# Shaping a minibinder against a flavin-dependent oxidoreductase

The target was a luciferase-like monooxygenase (LLM) class flavin-dependent oxidoreductase from Alphaproteobacteria, or possibly one domain of it.

Target sequence: MPRPVNPGGPQMMMAVMNPEGIYHCTKRGFHIQTTPLSGNHQMLMDQVNGFSRAKEEMGEAGDGLTLSLSRVGFATKNDTDRKKKIEAANRYYSRFDNVFTGPGIVDKGMVRELPRKQTIEELGDSLLIGTPQEIIDKLEPYAKLGIDRVIINVNFGCDAQETLDGIQLFAEEIMPYFSIHCREVKSAAG

The binder was a miniprotein of 63 residues.

Starting design: MLKFRIIIGDDDDEPKYIYFLENKDGNVLEIYVSSKYSKEEIEELVKKNAEKLGAKVRVRELK

Modelled complex:
């Protein structure tokens, strides 16, 4: 049975969504990639708690394990653009398929059907779509929750130029705040 | 340190390239790109933002 390889070799990562599965895979020494899909904050918290509980129980053996969170997101210039992007994301989830082609996560539960029971407002609250400040506000708690990486899926129906514009806005207006704020917090812990 | 990855492409496409923007503090933005998007468009965006962020750029071709 292969084991996770320490520095200098390949590391083992598991894509898993069920909180109990996250707990068990973490306890086996896997890095975790997960997603609540369009799910609300409580679904996210359940997944995070599965990872955190496992690491706590492992003590030092769990110190190097990481949690990556995948979520639909898009940096938008203003509220009008935000509403347009959330509607596009709603249609994406209405068709729900292959939302995790890159991460390889497979949901064995029911595929979400049309029409969606989740409102546009509830979807918008769940996803990482908004102005830079709105996204920063959502991402700041993630670091405190022990999430190490956020994987942003921008592939939900926007054209190429809109997508490139969104990525540029993210890199210009969102990423710098995390370089500064995360560094200050981590340095204080040293 | 919170790290970021952005995934670009069609749902059915496999990524062809990974661009890494790493700042001096080791914070990395990873951009996974499928064939849907022009390599030139993405490289221009990456270079502009790397200069603004003081970040180094690396690229890895998949396959």
């Amino acid at each position: 049975m292969p084991r996770p390889v320490n520095p200098g070799g390949p590391q083992m990562m598991m894509a898993v969504m069920n909180p109990e599965g996250i707990y068990h895979c973490t306890k086996r020494g896997f890095h975790i990639q997960t997603t609540p899909l369009s799910g609300n904050h409580q679904m996210l918290m359940d997944q995070v708690n599965g990872f955190s509980r496992a690491k706590e129980e492992m003590g030092e053996a769990g110190d190097g394990l990481t949690l990556s969170l995948s979520r639909v997101g898009f940096a938008t210039k203003n509220d009008t653009d935000r509403k347009k992007k959330i509607e596009a994301a709603n249609r994406y989830y209405s068709r729900f398929d292959n939302v995790f082609t890159g991460p390889g996560i497979v949901d064995k539960g029911m595929v979400r059907e049309l029409p969606r029971k989740q409102t546009i407002e509830e979807l918008g609250d769940s996803l990482l779509i908004g102005t830079p400040q709105e996204i920063i506000d959502k991402l700041e708690p993630y670091a405190k929750l022990g999430i190490d990486r956020v994987i942003i899926n921008v592939n939900f129906g926007c054209d190429a130029q809109e997508t490139l514009d969104g990525i540029q806005l993210f890199a210009e207006e969102i990423m710098p705040y995390f370089s500064i704020h995360c560094r200050e917090v981590k340095s204080a812990a040293g | 340190m919170l790290k970021f990855r952005i995934i670009i492409g069609d749902d059915d496409d496999e990524p062809k390239y990974i661009y890494f923007l790493e700042n001096k503090d080791g914070n990395v933005l990873e951009i996974y790109v499928s064939s849907k998007y022009s390599k030139e468009e993405i490289e221009e965006l990456v270079k502009k933002n790397a200069e603004k962020l003081g970040a180094k750029v690396r690229v890895r071709e998949l396959k």

The site combined an exposed target strand, Arg149 to Asn153, with a neighbouring helical surface that included Ala160, Leu164, Ile167, Phe170 and Glu172. In the starting model, the binder's first strand paired with the target strand, while the binder's helix lay against the helical surface.

All structures and effects on binding described here came from computation, and none was measured. Each trial altered the working design, meaning the best design found up to that point, and was compared with it.

## Trial 1: Binder position 7

Isoleucine 7, in the binder's first strand, was changed to asparagine. The isoleucine had rested against target Ile151 and hydrogen-bonded through its backbone to target Ile152.

The change was predicted to be beneficial and entered the working design. Asn7 kept the bond to Ile152, added a backbone bond to target Val154, and hydrogen-bonded to target Asn153. Binder Gly9 also paired with Val154. An amide can both donate and accept hydrogen bonds, so it probably suited this polar end of the target strand and helped extend the pairing.

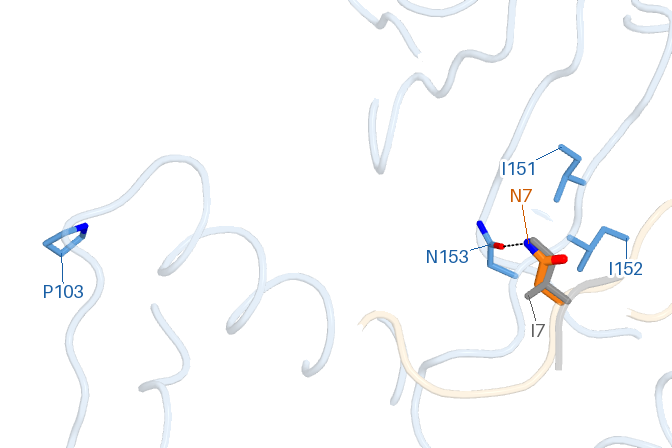
Isoleucine 7 to asparagine, with the old side chain in gray, the new one in orange, and target Pro103, Ile151, Ile152 and Asn153 in blue. Dashes in these pictures mark polar contacts in a single prediction; the discussion ignores those that don't recur across predictions.

## Trial 2: Binder position 42

In the binder's helix, isoleucine 42, which only grazed target Ala160, was changed to leucine.

This was predicted to be deleterious and was discarded. Leu42 found no lasting contact, the binder shifted, and its Gly9 lost the backbone bond to target Val154. The local contacts did not explain why so conservative a change moved the binder.

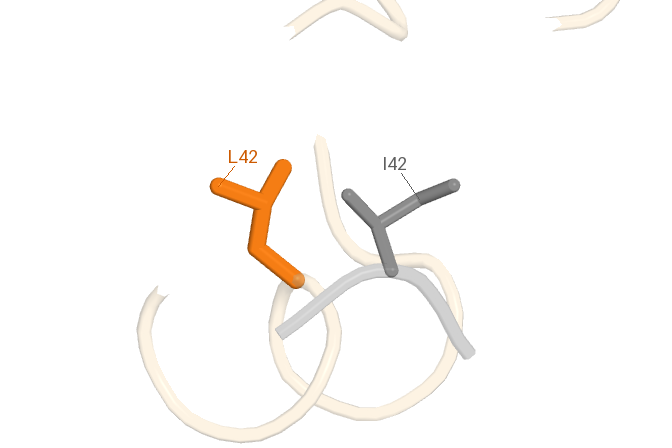
Isoleucine 42 to leucine, with the earlier binder overlaid on the new pose and no target residue near enough to draw.

## Trial 3: Binder positions 8, 10, 49 and 53

The changes were isoleucine 8 to valine, aspartate 10 to glutamate, asparagine 49 to aspartate and leucine 53 to valine. Ile8, in the first strand, had touched target Val154 and Thr163, and loop residue Asp10 had brushed target Asn155. From the helix, Asn49 had bonded to the backbone of target Leu164 and touched Gln168, while Leu53 had covered target Gln168, Ala171 and Glu172.

The set was predicted to be deleterious and was not kept. The binder moved, Val8 retained only Val154, and the other three new residues had no stable partner. Aspartate lacks asparagine's hydrogen-bond donor and valine reaches less far than leucine, which may have loosened the helix, but no single change could be blamed.

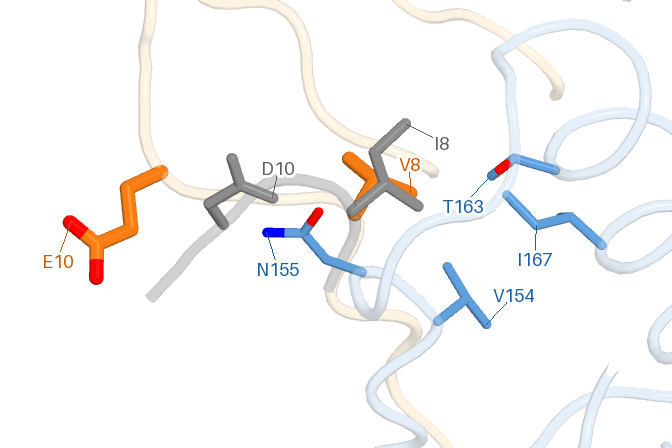
Isoleucine 8 to valine and aspartate 10 to glutamate, with target Val154, Asn155, Thr163 and Ile167.

## Trial 4: Binder position 41

Glutamate 41, a helix residue lying against target Ala160, was changed to tyrosine.

The predicted effect was deleterious, so glutamate stayed. Tyr41 made no consistent contact, and the binder settled differently, losing the contacts of its Ile8 with target Thr163 and its Leu29 with target Met175. A rigid ring may have fitted this edge less readily than a flexible side chain.

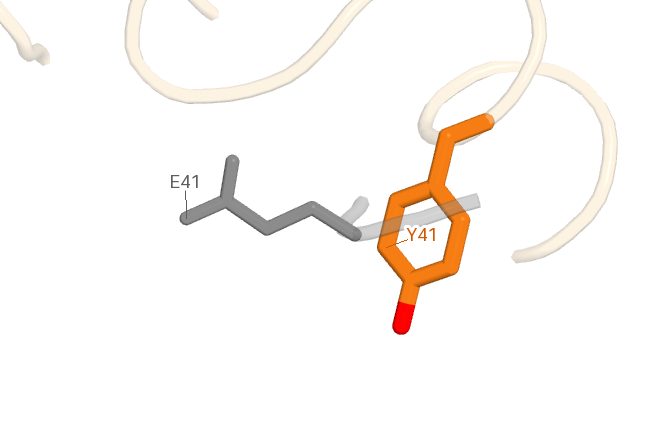
Glutamate 41 to tyrosine, with the earlier binder overlaid on the new pose and no target residue within drawing range.

## Trial 5: Binder positions 28 and 30

In the third strand, valine 28 was changed to isoleucine and glutamate 30 to tryptophan. They had made only glancing contact with target Met175 and Arg149, respectively.

The pair was predicted to be strongly deleterious and was rejected. No reliable binding arrangement emerged. Added bulk, or the loss of a negative charge near Arg149, might have contributed, but the slight original contacts offered little explanation.

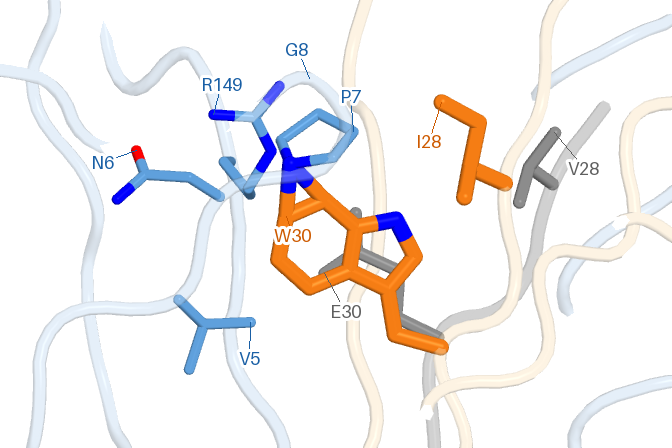
Glutamate 30 to tryptophan and valine 28 to isoleucine, with target Val5, Asn6, Pro7, Gly8 and Arg149.

## Trial 6: Binder positions 2, 4, 6 and 41

This trial combined leucine 2 to tyrosine, phenylalanine 4 to valine, isoleucine 6 to glutamate and glutamate 41 to proline. Leu2, just before the first strand, had contacted target Ala143, Ile147, Val150 and Phe178. Within that strand, Phe4 had nestled among target Leu139, Val150, Phe170, Met175 and Phe178, and Ile6 against target Ile167 and Phe170. Glu41 had touched target Ala160.

Together they were predicted to be strongly deleterious and were dropped. The binder could not be placed with confidence. Shrinking a central hydrophobic residue, putting a charge against a nonpolar surface and inserting proline into a helix were all plausible causes, and the trial could not separate them.

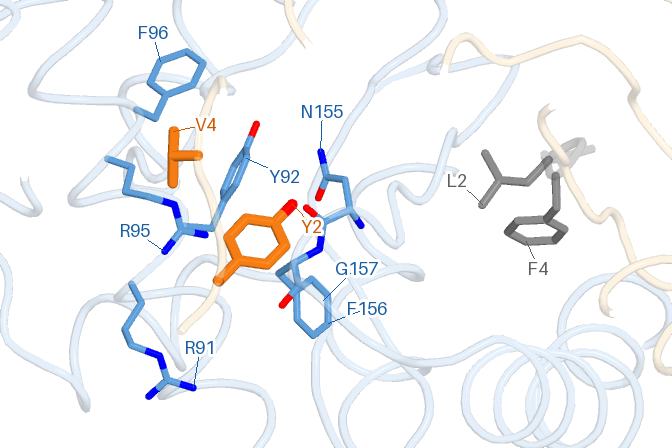
Leucine 2 to tyrosine and phenylalanine 4 to valine, overlaid on the earlier pose, with target Arg91, Tyr92, Arg95, Phe96, Asn155, Phe156 and Gly157.

## Trial 7: Binder position 53

Leucine 53, in the helix, was changed to arginine. It had lain across target Gln168, Ala171 and Glu172.

This single change was predicted to be strongly deleterious, and leucine was retained. The modelling gave no dependable complex. Although Glu172 offered an opposite charge, the position probably needed compact nonpolar packing more than a possible salt bridge.

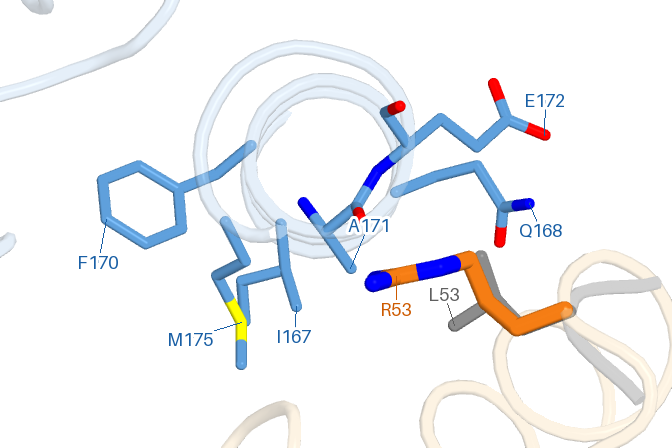
Leucine 53 to arginine, overlaid on the earlier pose, with target Ile167, Gln168, Phe170, Ala171, Glu172 and Met175.

## Trial 8: Binder positions 42 and 49

Two helix changes came together, isoleucine 42 to leucine and asparagine 49 to serine. Ile42 had skimmed target Ala160, while Asn49 had touched target Gln168 and bonded to the backbone of target Leu164.

The combination was predicted to be beneficial, and both changes were carried forward. Leu42 now packed against Leu164, and Ser49 hydrogen-bonded to target Glu172. Because the leucine alone had been unfavorable in trial 2, its value apparently depended on the serine, whose small size may have let the helix reseat. Serine was not tested alone.

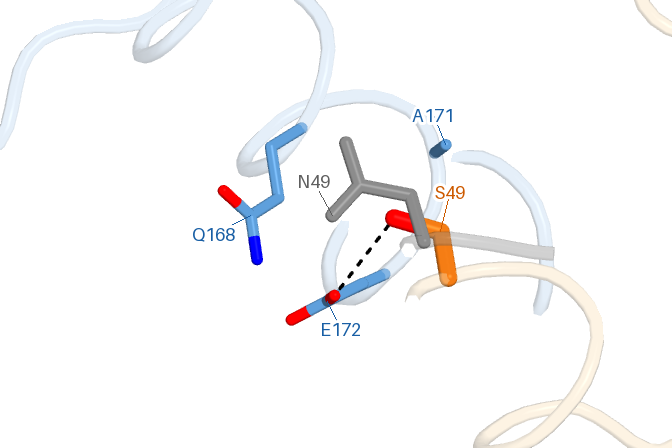
Asparagine 49 to serine, with the earlier binder overlaid on the new pose beside target Gln168, Ala171 and Glu172.

## Trial 9: Binder position 37

Tyrosine 37, in the loop before the helix, was changed to leucine. It had rested on target Ala160 and Thr163.

The prediction was beneficial, and Leu37 joined the working design. It touched the same two residues, while binder Ile6 lost contact with target Ile167. The contacts alone did not account for the gain, though a compact aliphatic side chain may have fitted better than a ring.

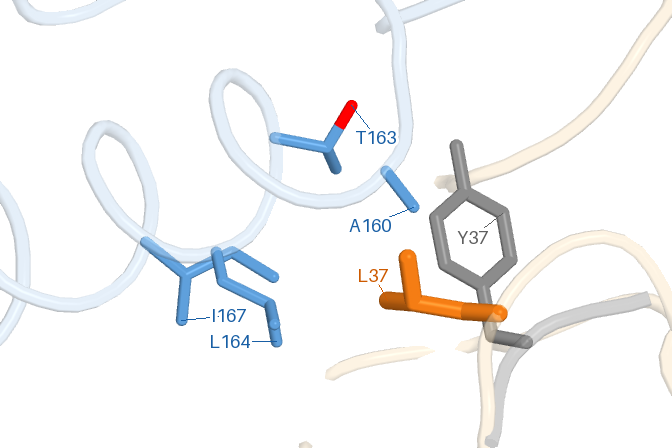
Tyrosine 37 to leucine, with target Ala160, Thr163, Leu164 and Ile167.

## Trial 10: Binder positions 32 and 37

Tyrosine 32 was changed to methionine and leucine 37 to lysine. Tyr32, in the third strand, had no regular target partner, whereas Leu37 had covered target Ala160 and Thr163.

These changes were predicted to be strongly deleterious and were set aside. Neither new residue held a contact, the binder shifted, and its Ile8 left target Thr163 and Ile167. A charge on a largely nonpolar patch was a plausible cause, although Met32 could have disturbed the binder's own fold.

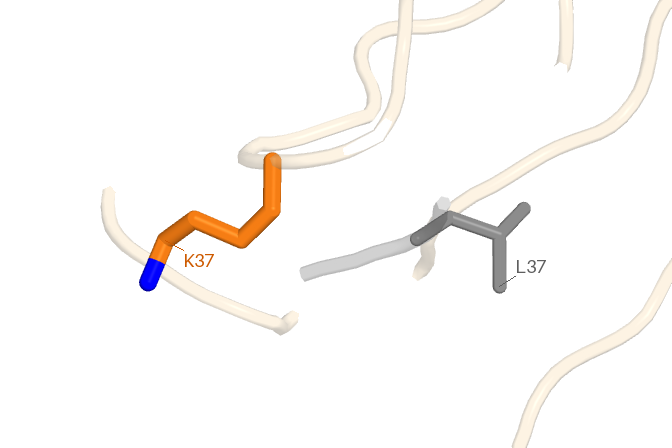
Leucine 37 to lysine, with the earlier binder overlaid on the new pose and no target residue close enough to show.

## Trial 11: Binder positions 6 and 49

Isoleucine 6 was changed to valine and serine 49 to arginine. Ile6 had reached from the first strand to target Phe170, and Ser49 had hydrogen-bonded from the helix to target Glu172.

A strongly deleterious effect was predicted, and neither change was kept. No convincing docked structure remained. Valine may have weakened the hydrophobic packing, or arginine may have crowded the two helices. As in trial 7, offering an arginine near Glu172 brought no predicted benefit.

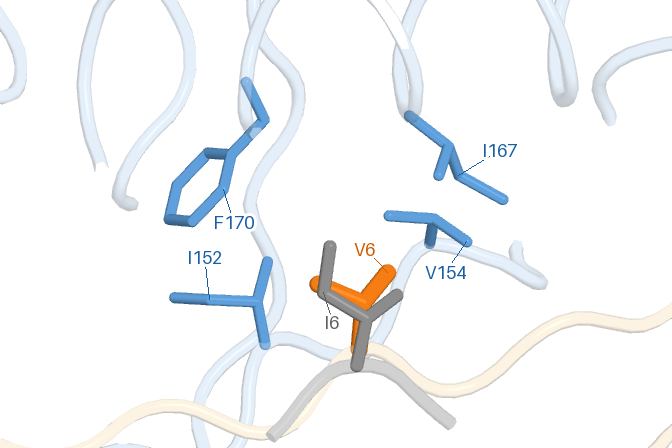
Isoleucine 6 to valine, with target Ile152, Val154, Ile167 and Phe170.

## Trial 12: Binder position 37

Leucine 37, the loop residue over target Ala160 and Thr163, was changed to phenylalanine.

The change was predicted to be strongly deleterious, so leucine remained. Phe37 kept both contacts and reached target Leu164, but binder Glu41 lost Leu164 and binder Gly9 lost its backbone bond to target Val154. As with tyrosine, the ring may have sat awkwardly here, despite touching more of the target.

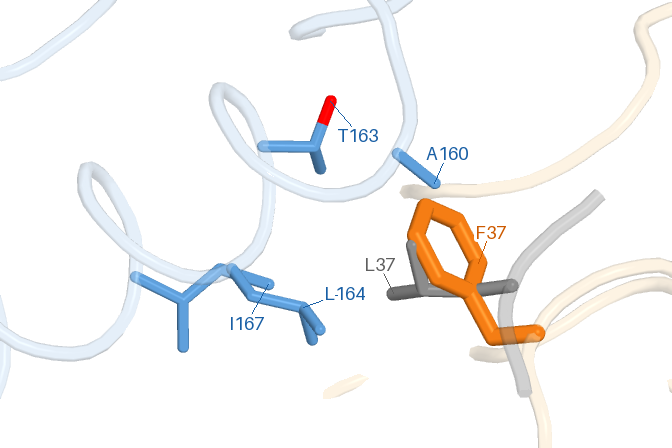
Leucine 37 to phenylalanine, with target Ala160, Thr163, Leu164 and Ile167.

## Trial 13: Binder positions 7, 33, 37 and 42

The changes were asparagine 7 to isoleucine, valine 33 to alanine, leucine 37 to phenylalanine and leucine 42 to isoleucine. Asn7 had bonded to target Ile152, Asn153 and Val154, while Val33, in the third strand, had no persistent contact. Leu37 had touched target Ala160 and Thr163, and Leu42 target Leu164 and Ile167.

This group was predicted to be deleterious and was not adopted. Ile7 returned to target Ile151 and bonded through its backbone to target Asn155, but lost Asn153 and Val154. Ile42 lost Ile167, Phe37 added Leu164, and Ala33 made no contact. Undoing earlier gains probably contributed, though the contacts did not explain why the penalty was milder than for Phe37 alone.

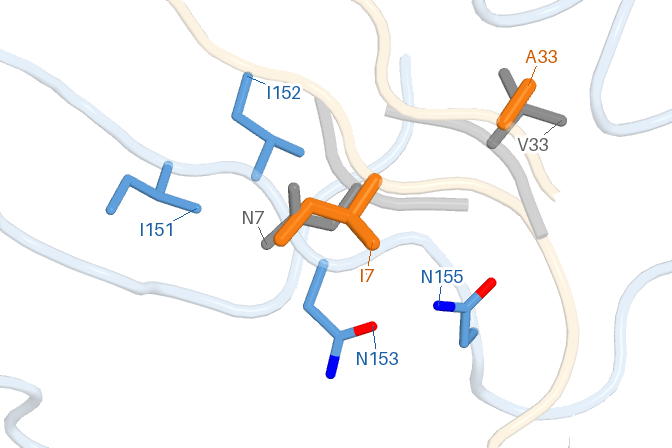
Asparagine 7 to isoleucine and valine 33 to alanine, with target Ile151, Ile152, Asn153 and Asn155.

## Trial 14: Binder positions 37 and 62

Leucine 37 was changed to methionine and leucine 62 to valine. The former had packed against target Ala160 and Thr163, while the latter, near the chain's end, had no lasting target contact.

The pair was predicted to be deleterious, leaving the working design unaltered. Met37 kept both partners and added target Leu164, but binder Ile8 lost target Val154. Val62 stayed out of the interface. Methionine may have fitted less snugly than branched leucine, although its effect was not isolated.

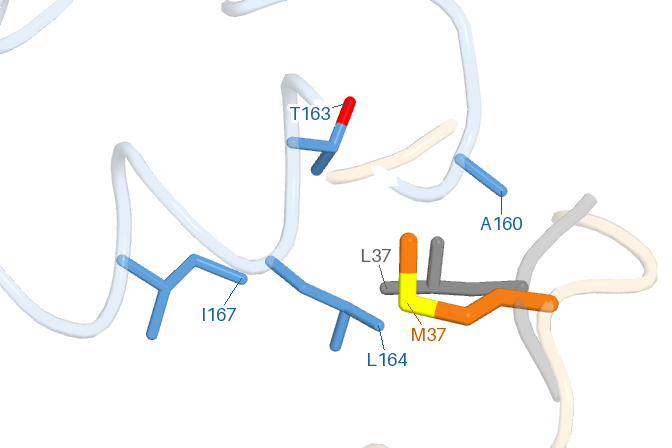
Leucine 37 to methionine, with target Ala160, Thr163, Leu164 and Ile167.

## Trial 15: Binder positions 8, 23, 24 and 45

This trial joined isoleucine 8 to valine, asparagine 23 to aspartate, lysine 24 to proline and leucine 45 to valine. Ile8 had touched target Val154, Thr163 and Ile167. Asn23, in the second strand, had hydrogen-bonded to target Ser179, and the following loop residue, Lys24, had no steady partner. Leu45, in the helix, had met target Leu164 and Gln168.

The set was predicted to be beneficial, and all four changes entered the working design. Val8 gave up Ile167, while binder Ile6 gained both Ile167 and Val154. Asp23 and Val45 kept their predecessors' partners, and Pro24 had none. The smaller valines may have allowed closer packing, and proline may have stiffened the loop, but none could be credited individually. Binder Gly9 lost its backbone bond to Val154, so that bond was evidently dispensable.

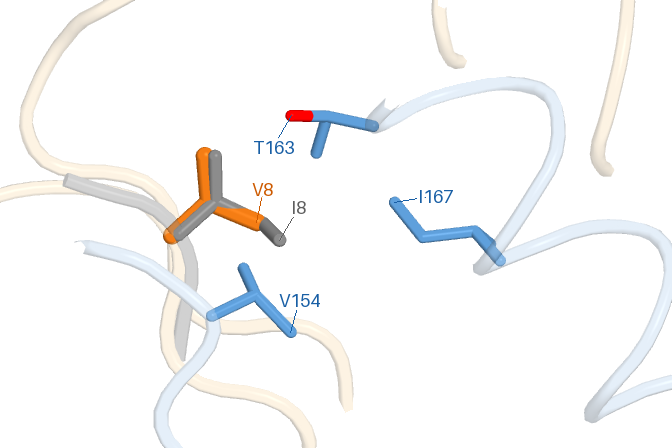
Isoleucine 8 to valine, with target Val154, Thr163 and Ile167.

## Trial 16: Binder position 10

Aspartate 10, a loop residue in marginal contact with target Asn155, was changed to glutamate.

The effect was predicted to be neutral, and aspartate was left in place. Glu10 likewise only brushed Asn155. Lengthening a peripheral side chain while preserving its charge probably altered little.

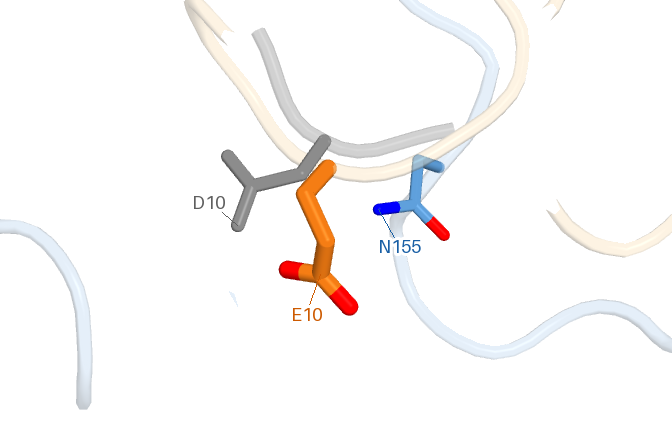
Aspartate 10 to glutamate, with target Asn155.

## Trial 17: Binder positions 21 and 30

Leucine 21 was changed to alanine and glutamate 30 to glutamine. From the second strand, Leu21 had lightly touched target Ala171 and Met175, and Glu30 had grazed target Arg149 from the third.

The two were predicted to be strongly deleterious and were discarded. Gln30 hydrogen-bonded to Arg149, but Ala21 made no contact. Binder Ile6 and Leu29 both lost target Phe170, and Leu29 also lost Ala171. Leu21 may have supported these hydrophobic neighbours, although the loss of charge at position 30 could also have mattered.

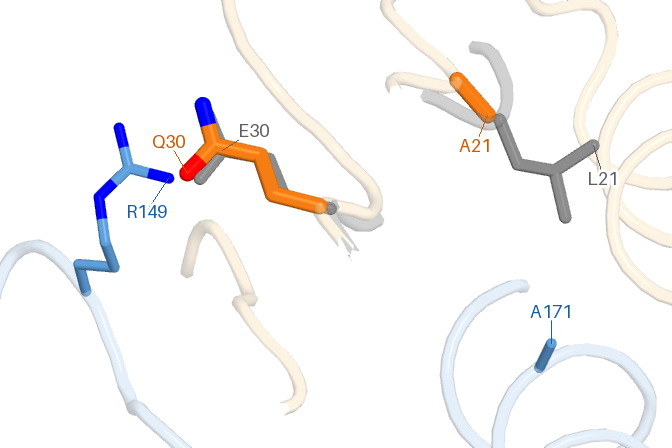
Glutamate 30 to glutamine and leucine 21 to alanine, with target Arg149 and Ala171.

## The resulting design

The best design overall came from trial 15. It carried Asn7, Val8, Asp23, Pro24, Leu37, Leu42, Val45 and Ser49, and was predicted to bind far better than the starting design, with a confidently modelled interface.

Final design: MLKFRINVGDDDDEPKYIYFLEDPDGNVLEIYVSSKLSKEELEEVVKKSAEKLGAKVRVRELK

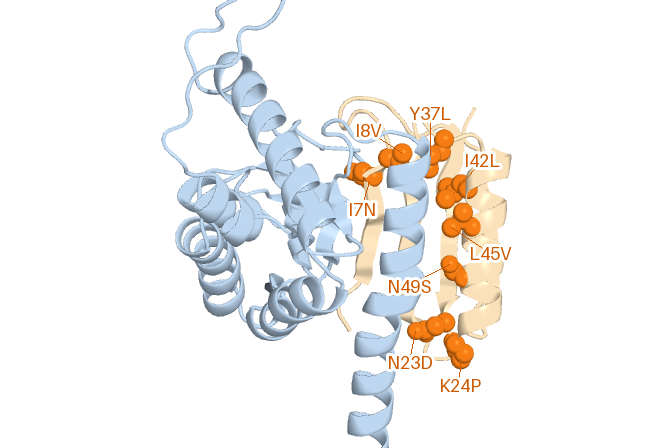
The whole final complex, with the target in pale blue, the binder in pale orange and the side chains that differ from the start as orange spheres.

## What this target wants from a binder

The predictions favored a paired strand backed by hydrophobic packing. Binder Lys3, Arg5 and Asn7 made backbone bonds along target Asp148 to Val154, with the amide at position 7 also engaging target Asn153. Nonpolar binder residues Leu2, Phe4, Ile6, Val8 and Leu29 covered a surface that included target Val150, Val154, Ile167 and Phe170.

Against the target's helical surface, the models favored modest aliphatic side chains: leucine at binder position 37 over Ala160 and Thr163, Leu42 and Val45 against Leu164, and leucine at position 53. A small hydrogen-bond donor at position 49, introduced together with Leu42, suited target Glu172. At the rim, the final model held salt bridges from binder Asp12, Asp25 and Lys52 to target Arg3, Arg183 and Glu172, respectively, though no trial tested them.

The predictions disfavored aromatic rings at binder position 37, tyrosine at 41 and arginine at 53. Less certainly, because these changes came in groups, they argued against charges at positions 6, 37 and 49, shrinking Phe4, Ile6 or Leu21, and replacing Glu30. Overall, they favored side chains that kept both the strand and the helix well seated over those that merely added a local contact.